User: My target is a bacterial protein annotated as ADP-ribosylation/crystallin J1, and my binder is a nanobody.

Target sequence: MNTKTLYRPVGPRELKLIEESGWKAFPPRLPEQPIFYPVMNEEYAIQIARDWNVAASGSGFVTRFDVDAEFLIRYGEQVVGGNVHRELWVPAEELEEFNRHIVGSIEVTQSFFPSPEGAEQQSPGQATKERSPGEEVKDG

Starting nanobody: QVQLQESGGGLVQAGGSLRLSCVASGRTLSDYIKVWFRQAPGKERKFVAAIKGGSKLYAESVKGRFTISRDNAKNTVHLQMNSLKPEDTAVYYCHSSRRYFRESYWGKGTQVTVSS

Modelled complex:
Amino acid sequence: MNTKTLYRPVGPRELKLIEESGWKAFPPRLPEQPIFYPVMNEEYAIQIARDWNVAASGSGFVTRFDVDAEFLIRYGEQVVGGNVHRELWVPAEELEEFNRHIVGSIEVTQSFFPSPEGAEQQSPGQATKERSPGEEVKDG
Amino acid sequence: QVQLQESGGGLVQAGGSLRLSCVASGRTLSDYIKVWFRQAPGKERKFVAAIKGGSKLYAESVKGRFTISRDNAKNTVHLQMNSLKPEDTAVYYCHSSRRYFRESYWGKGTQVTVSS
Repeated sequence: MNTKTLYRPVGPRELKLIEESGWKAFPPRLPEQPIFYPVMNEEYAIQIARDWNVAASGSGFVTRFDVDAEFLIRYGEQVVGGNVHRELWVPAEELEEFNRHIVGSIEVTQSFFPSPEGAEQQSPGQATKERSPGEEVKDG
Repeated sequence: QVQLQESGGGLVQAGGSLRLSCVASGRTLSDYIKVWFRQAPGKERKFVAAIKGGSKLYAESVKGRFTISRDNAKNTVHLQMNSLKPEDTAVYYCHSSRRYFRESYWGKGTQVTVSS
């Protein structure tokens, strides 16, 4: 079986749900987020996790996983900025099937946290933002 | 306030064609992903096609028969539906959203009925 390595930047809440799946599955999308966006290289995932997820959710993580390459043919590669900004668009309703084509476990390769000096300068009371990439559960 | 309005639905015989349009009013949504969904009676809403920039994605069931396109000058997205089948009968909904945000908009839908 040929596989393709993909990445996904996640916040702490999505990471917790991945862990609860036994590191086997990404959680379902919220109705407002009808597309699941895995990315095709680690550099792009790092940019999002470090720059977006930390600011939005307090921490950011890069996940790495392998998927059956033949299954992925159905999704065209999308370039959404510079050359490193390559991703796939997976409709939310297809995510369960997508998860079944993950080979092995989902792994965390990078973790990002606020600077020791509080360099993020996040507003008090914004510990979790609903706009995190991949956030699929209601913030409590 | 952004509103999406679909048009172009109707009754058509199998093998026929229809062209749906979705126009956005209010502000420009050029940076948004535009998506068509459909919902057959008694069934869940299903993905049909998406477009952003020059990039497109189609559901397997419509690939080769449907074409999504956009006209940013008119703030409009289109769905050209060819070789229609009775199983394409549904209410078709236009949707727009921003990546990484929970901001999204839905149209009211337009009925497509394909008779055998």

Where does the nanobody sit?

Expert: It covers the target's Trp89, Tyr37, Pro34 and Ile35 and reaches a helix bearing Tyr44, Ile48 and Trp52, with the acidic Glu32, Glu87 and Glu93 nearby. All structures and binding effects here are model predictions, with no assay behind them. Numbering is sequential along each chain and follows no antibody scheme.

User: The first round is K52E/L57R, in CDR2. Lys52 lies against target Trp89, and Leu57 against target Tyr75, Trp89 and Pro91. What happens?

Expert: Predicted affinity is higher, and this becomes the running best. In a shifted pose, Arg57 keeps leucine's contacts, hydrogen-bonds to the target's Trp89 backbone and forms a salt bridge with its Glu94. These additions may outweigh placing Glu52 near the like-charged target Glu87, though neither mutation is tested alone.

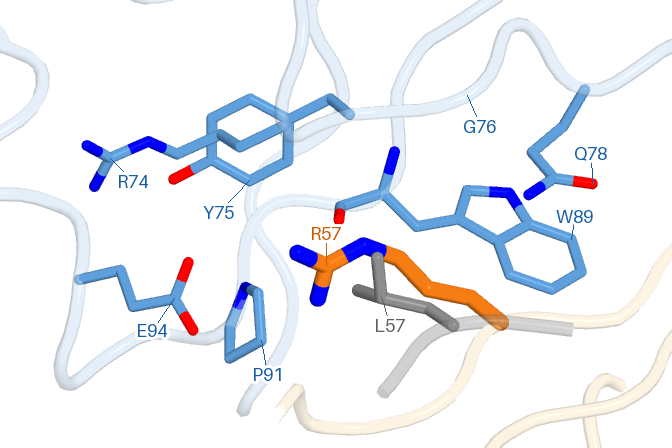
L57R near target Tyr75, Trp89 and Glu94, with the old side chain gray, the new one orange and target residues blue. These views use one predicted model apiece and draw its polar contacts as dashes; a bond that most other predictions lack is treated as absent in the text.

User: What about I33G/H95R/F101S? In CDR1, Ile33 touches target Tyr37 and Trp89. In CDR3, His95 touches target Pro34, and Phe101 target Trp52 and Gln33.

Expert: Computed binding goes down sharply, and the nanobody has no reliable placement. Stripping two hydrophobic side chains probably removes important packing, but the arginine could also interfere.

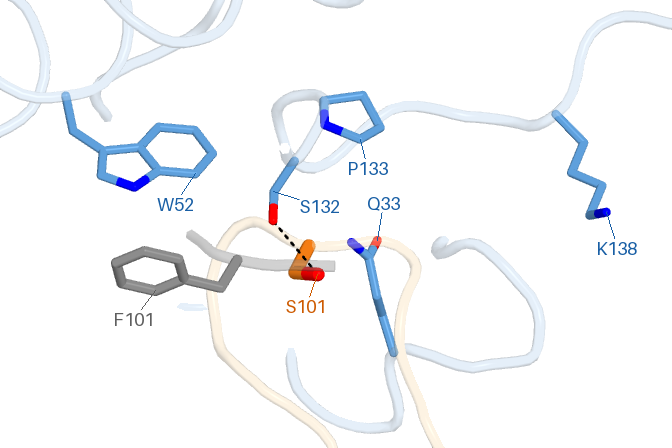
F101S beside target Gln33 and Trp52.

User: And R99E/Y100R/F101L, all in CDR3? Arg99 pairs with target Glu87 and touches Tyr37 and Val80. Tyr100 meets target Pro9, Ile48 and Trp52, and Phe101 shares that tryptophan.

Expert: The modelled interface deteriorates greatly. The pose moves, leaving Glu99 on target Tyr37, Arg100 on target Tyr44 and Leu101 just grazing the tryptophan. Reversing the charge that paired with Glu87 is one likely cost, and lost aromatic packing another.

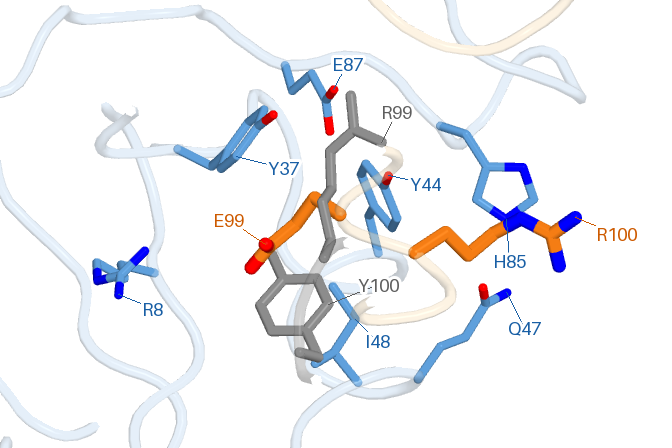
R99E/Y100R among target Tyr37, Tyr44 and Glu87.

User: How does R98W/Y100H/F101Y fare? Arg98 has no steady partner, while Tyr100 and Phe101 both rest on target Trp52.

Expert: Predicted affinity is far lower. No dependable pose emerges, so contacts cannot explain it. Three changes of size or polarity in one loop might disturb its shape.

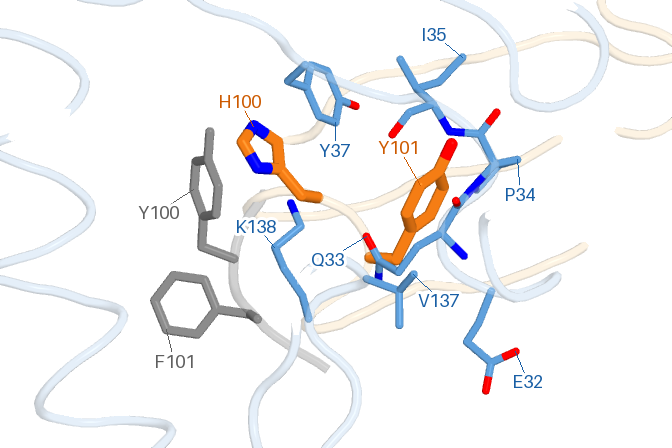
Y100H/F101Y laid onto the earlier design's pose, near target Gln33, Pro34 and Tyr37.

User: Take S55L/R99Q. Ser55, in CDR2, hydrogen-bonds to target Gln78 and the Val79 backbone beside Trp89. Arg99 has its salt bridge to target Glu87.

Expert: Computed binding goes down a long way, with no trustworthy arrangement of the complex. Leucine is bulkier than serine and lacks its hydroxyl, and glutamine lacks arginine's charge, so either could be responsible.

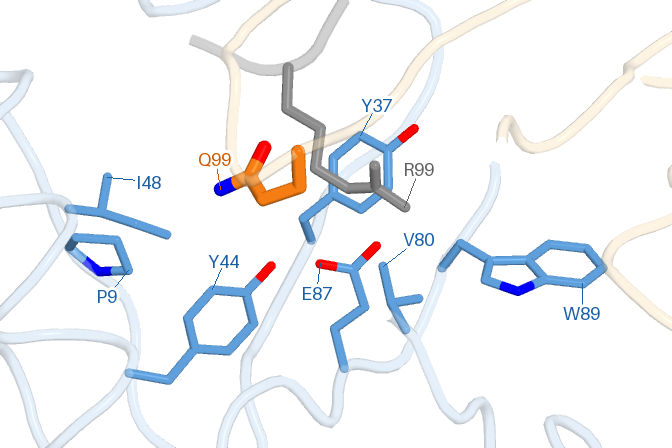
R99Q near target Tyr37, Val80 and Glu87.

User: What of S55D/S104G? Ser55 has those same bonds, and Ser104, in CDR3, bonds to the backbone of target Glu32.

Expert: The modelled interface deteriorates markedly. Asp55 retains only target Trp89, and Gly104 hardly reaches Glu32, whose backbone now bonds to binder His95. Aspartate cannot donate a side-chain hydrogen bond as serine does, and its charge may be poorly accommodated against the tryptophan.

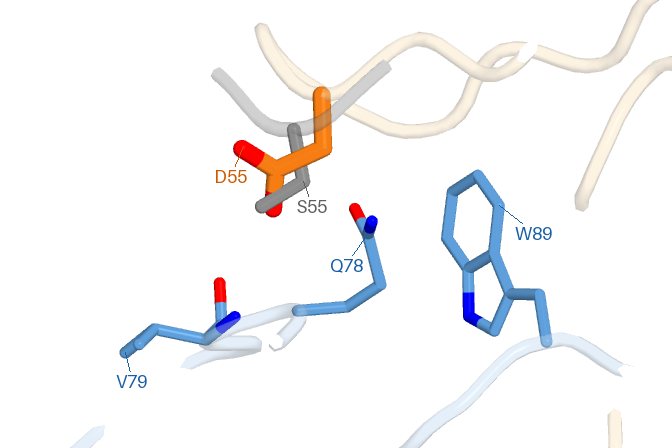
S55D beside target Gln78, Val79 and Trp89.

User: Next is R102G/S104G. Arg102 only brushes Pro133 and Gly134 in the target's tail, and Ser104 still bonds to target Glu32.

Expert: Computed binding goes up, and both glycines join the running best. They make little contact themselves, but binder Arg98, Arg99 and Tyr100 gain hydrogen bonds to target Gln33, Tyr44 and Glu87, respectively. Binder Glu52 also no longer sits close to Glu87. Glycine's flexibility may let CDR3 settle better. Since S104G appears here too, S55D looks the likelier cause of the previous loss.

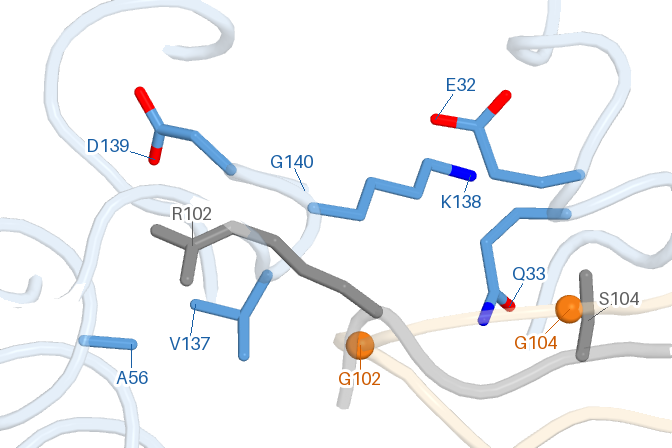
R102G/S104G near target Glu32, Gln33 and Val137.

User: From there, what does I33M/K56I do? Ile33 contacts target Tyr37 and Trp89, while Lys56, in CDR2, skims target Gln78 and Trp89.

Expert: Predicted affinity is lower, so neither is kept. Met33 adds target Ile35 to the existing contacts, and Ile56 remains peripheral. The contacts offer no clear reason for the decline.

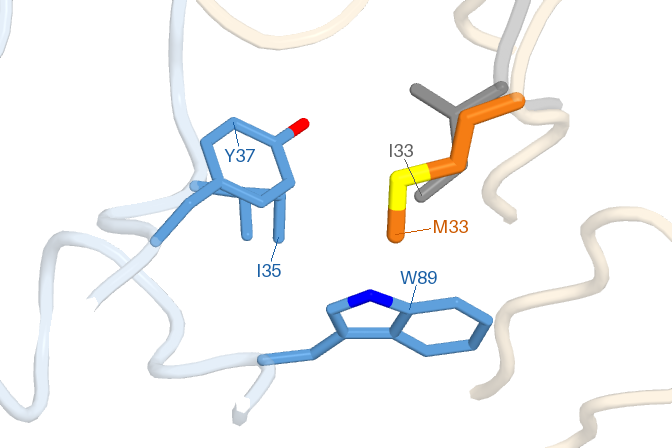
I33M among target Ile35, Tyr37 and Trp89.

User: And I33M/S55A/Y100P? Ile33 and Ser55 have the partners already described. Tyr100 now touches target Pro9, Tyr37, Val39 and Ile48 and bonds to Glu87.

Expert: Computed binding goes down steeply. Met33 again reaches target Ile35, Ala55 keeps serine's packing without its hydrogen bonds, and Pro100 lies on target Ile48 and Trp52. Binder Arg98 loses its bond, Arg99 loses some packing, and Glu52 is again close to target Glu87. Fewer bonds and renewed repulsion plausibly add up.

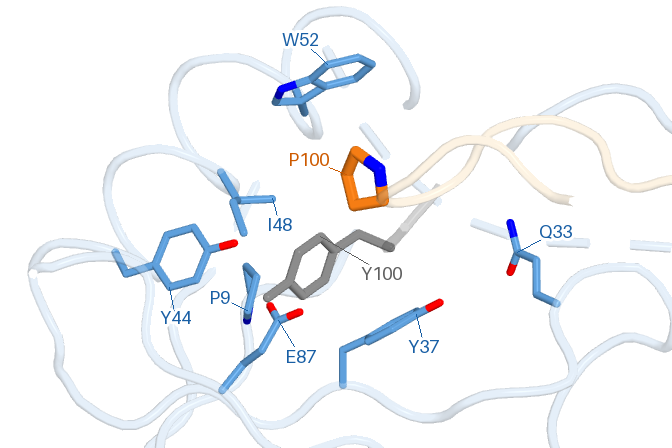
Y100P near target Tyr37, Ile48 and Trp52.

User: What follows from K56R/R99E? Lys56 is at the interface's fringe, while Arg99 bonds to target Tyr44 and Glu87 and touches Tyr37 and Val80.

Expert: Predicted affinity is much lower, and the binding pose is uncertain. K56R preserves charge, so suspicion falls mainly on putting an acid opposite target Glu87.

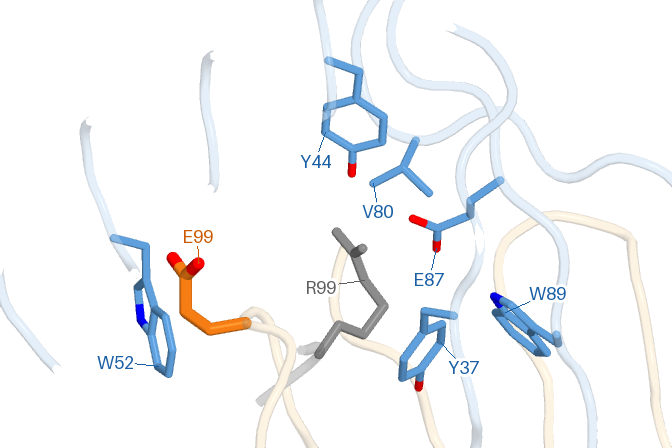
R99E beside target Tyr37, Tyr44 and Glu87.

User: Consider V35I/R57T/F101L. Val35, in CDR1, has no consistent contact. Arg57 lies on target Tyr75 and Trp89, bonding to the latter's backbone, and Phe101 on target Trp52 and Asn53.

Expert: The modelled interface deteriorates substantially. The new isoleucine reaches the target's own Ile35, but Thr57 keeps only packing with target Trp89, and Leu101 only with target Trp52. Binder Arg99 and Tyr100 each lose a hydrogen bond. The smaller side chains at 57 and 101 probably cover too little surface.

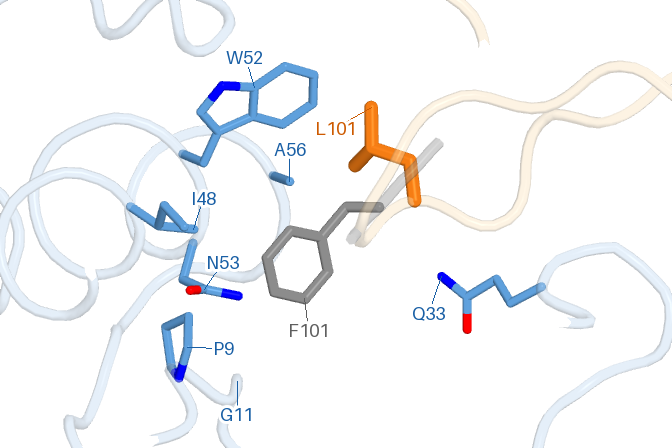
F101L beside target Trp52, Asn53 and Ala56.

User: How about E52I/R98T? Glu52 rests on target Trp89, and the backbone of Arg98 bonds to target Gln33.

Expert: Computed binding goes down heavily. Ile52 touches target Val80 as well as Trp89, but Thr98 has no lasting contact. A beta-branched threonine might reshape the CDR3 backbone, although its effect cannot be separated from the isoleucine's.

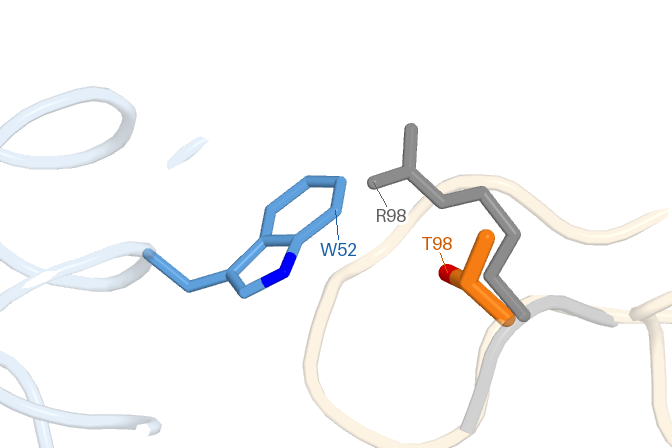
R98T near target Trp52.

User: What happens with S55M/R99T? Ser55 still bonds to target Gln78 and Val79, and Arg99 to target Tyr44 and Glu87.

Expert: Predicted affinity is far lower, with no convincing pose. Threonine is short and neutral, so it is unlikely to replace arginine, and methionine may crowd the space that serine occupies.

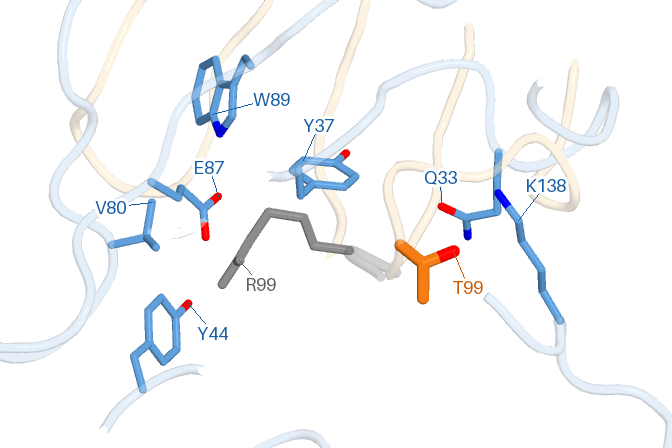
R99T laid onto the earlier design's pose, near target Tyr37, Tyr44 and Glu87.

User: And E52Y/S55A/Y100P? Glu52 sits on target Trp89, Ser55 bonds to target Gln78 and Val79, and Tyr100 spans target Pro9, Tyr37, Val39, Ile48 and Glu87.

Expert: The modelled interface improves, and all three enter the running best. Tyr52 covers target Val80 and Trp89, Ala55 meets target Gln78 and Trp89, and Pro100 meets target Ile48 and Trp52. The same S55A/Y100P pair fares badly alongside I33M, so the difference lies in gaining Tyr52, keeping Ile33, or both. Tyrosine plausibly helps by adding an aromatic surface and removing an acid near target Glu87.

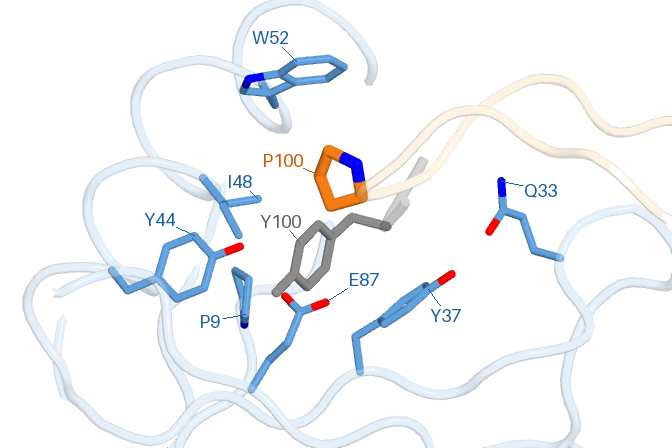
Y100P with target Ile48, Trp52 and Glu87.

User: What does R57Y/H95Q/R99L do to that design? Arg57 touches target Tyr75 and Trp89, His95 target Glu32 and Pro34, and Arg99 target Tyr37, Tyr44 and Glu87.

Expert: Computed binding goes down drastically, and the nanobody cannot be placed with confidence. Removing two arginines may suit this acidic site poorly, and leucine can make neither of Arg99's polar interactions.

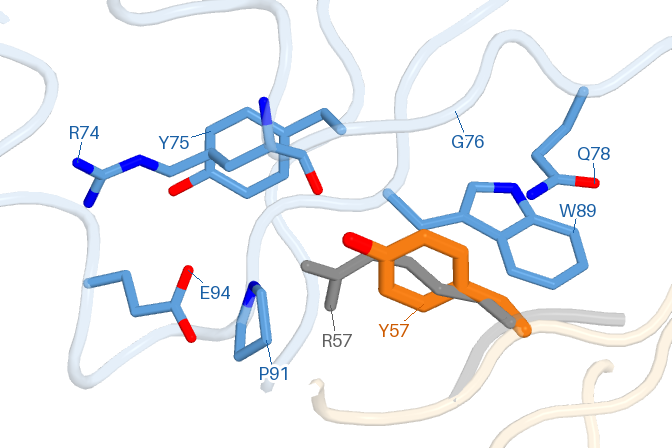
R57Y laid onto the earlier design's pose, near target Tyr75, Trp89 and Glu94.

User: What about R57L/R99H, with both arginines starting from those same contacts?

Expert: Predicted affinity is much lower. Leu57 holds target Trp89 but loses Tyr75. His99 touches target Tyr37 and Val80 and hydrogen-bonds to Glu87, but the salt bridge and the Tyr44 bond are gone. A mostly neutral histidine may be a weak substitute, though Leu57 could share the blame.

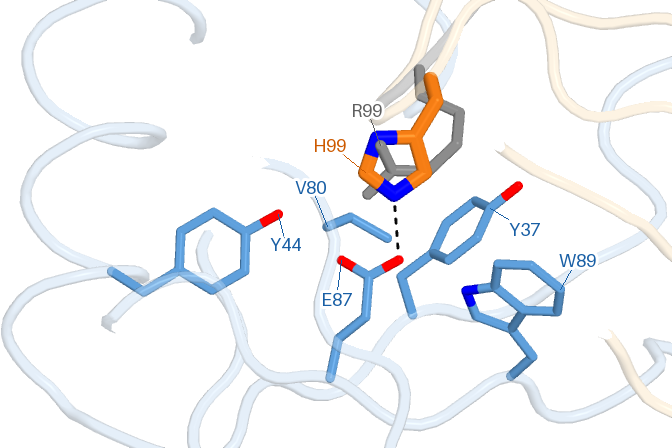
R99H among target Tyr37, Val80 and Glu87.

User: And I33L/V35L/R99Y? Ile33 lies on target Tyr37 and Trp89, Val35 grazes target Ile35, and Arg99 bonds to target Tyr44 and Glu87.

Expert: The modelled interface deteriorates severely. Both leucines pack against their predecessors' partners, while Tyr99 lies on target Tyr37 and Ile48 without arginine's bonds. The pose shifts, binder Ala55 loses its packing, and binder Glu103 approaches the like-charged target Glu32. Losing the salt bridge may let the nanobody slide.

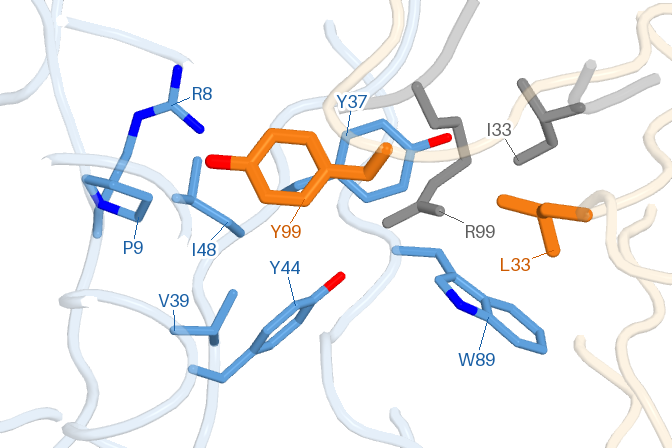
R99Y/I33L near target Tyr37, Ile48 and Trp89.

User: Which design is best overall, and what does this target want?

Expert: The best carries K52Y/S55A/L57R/Y100P/R102G/S104G. Its predicted affinity is far higher than the starting nanobody's, and its interface is modelled with confidence.

Final nanobody: QVQLQESGGGLVQAGGSLRLSCVASGRTLSDYIKVWFRQAPGKERKFVAAIYGGAKRYAESVKGRFTISRDNAKNTVHLQMNSLKPEDTAVYYCHSSRRPFGEGYWGKGTQVTVSS

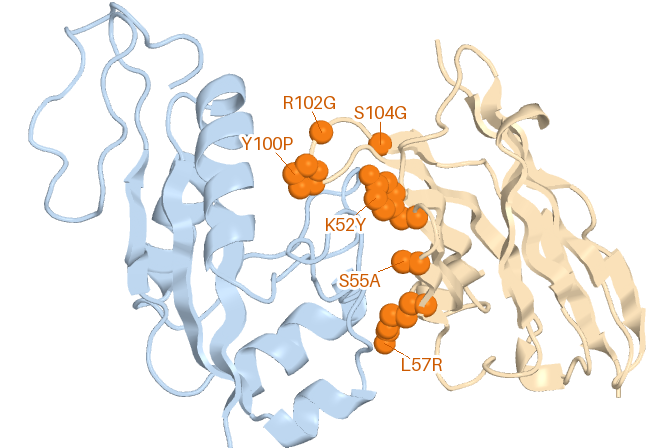
The whole final complex, with the target pale blue, the binder pale orange and side chains that differ from the start as orange spheres.

The predictions favor surrounding target Trp89 with the binder's hydrophobic Ile33 and Ala50, an aromatic Tyr52, a small neutral residue at 55 and a long Arg57 that also reaches target Tyr75. In the framework, binder Phe37, Phe47 and Trp106 cover target Pro34, Ile35 and Pro91, though no round varies them.

In CDR3, they favor Arg99 facing target Glu87 and Tyr44, Pro100 and Phe101 against target Trp52, and flexible glycines at 102 and 104. Every variant replacing Arg99 or Phe101 has far lower predicted affinity, although each carries other mutations too. The predictions also argue against a bulky or acidic residue at binder position 55, and against replacing His95 or Arg98. These preferences come from combined mutations and depend on context, as the two outcomes of S55A/Y100P show.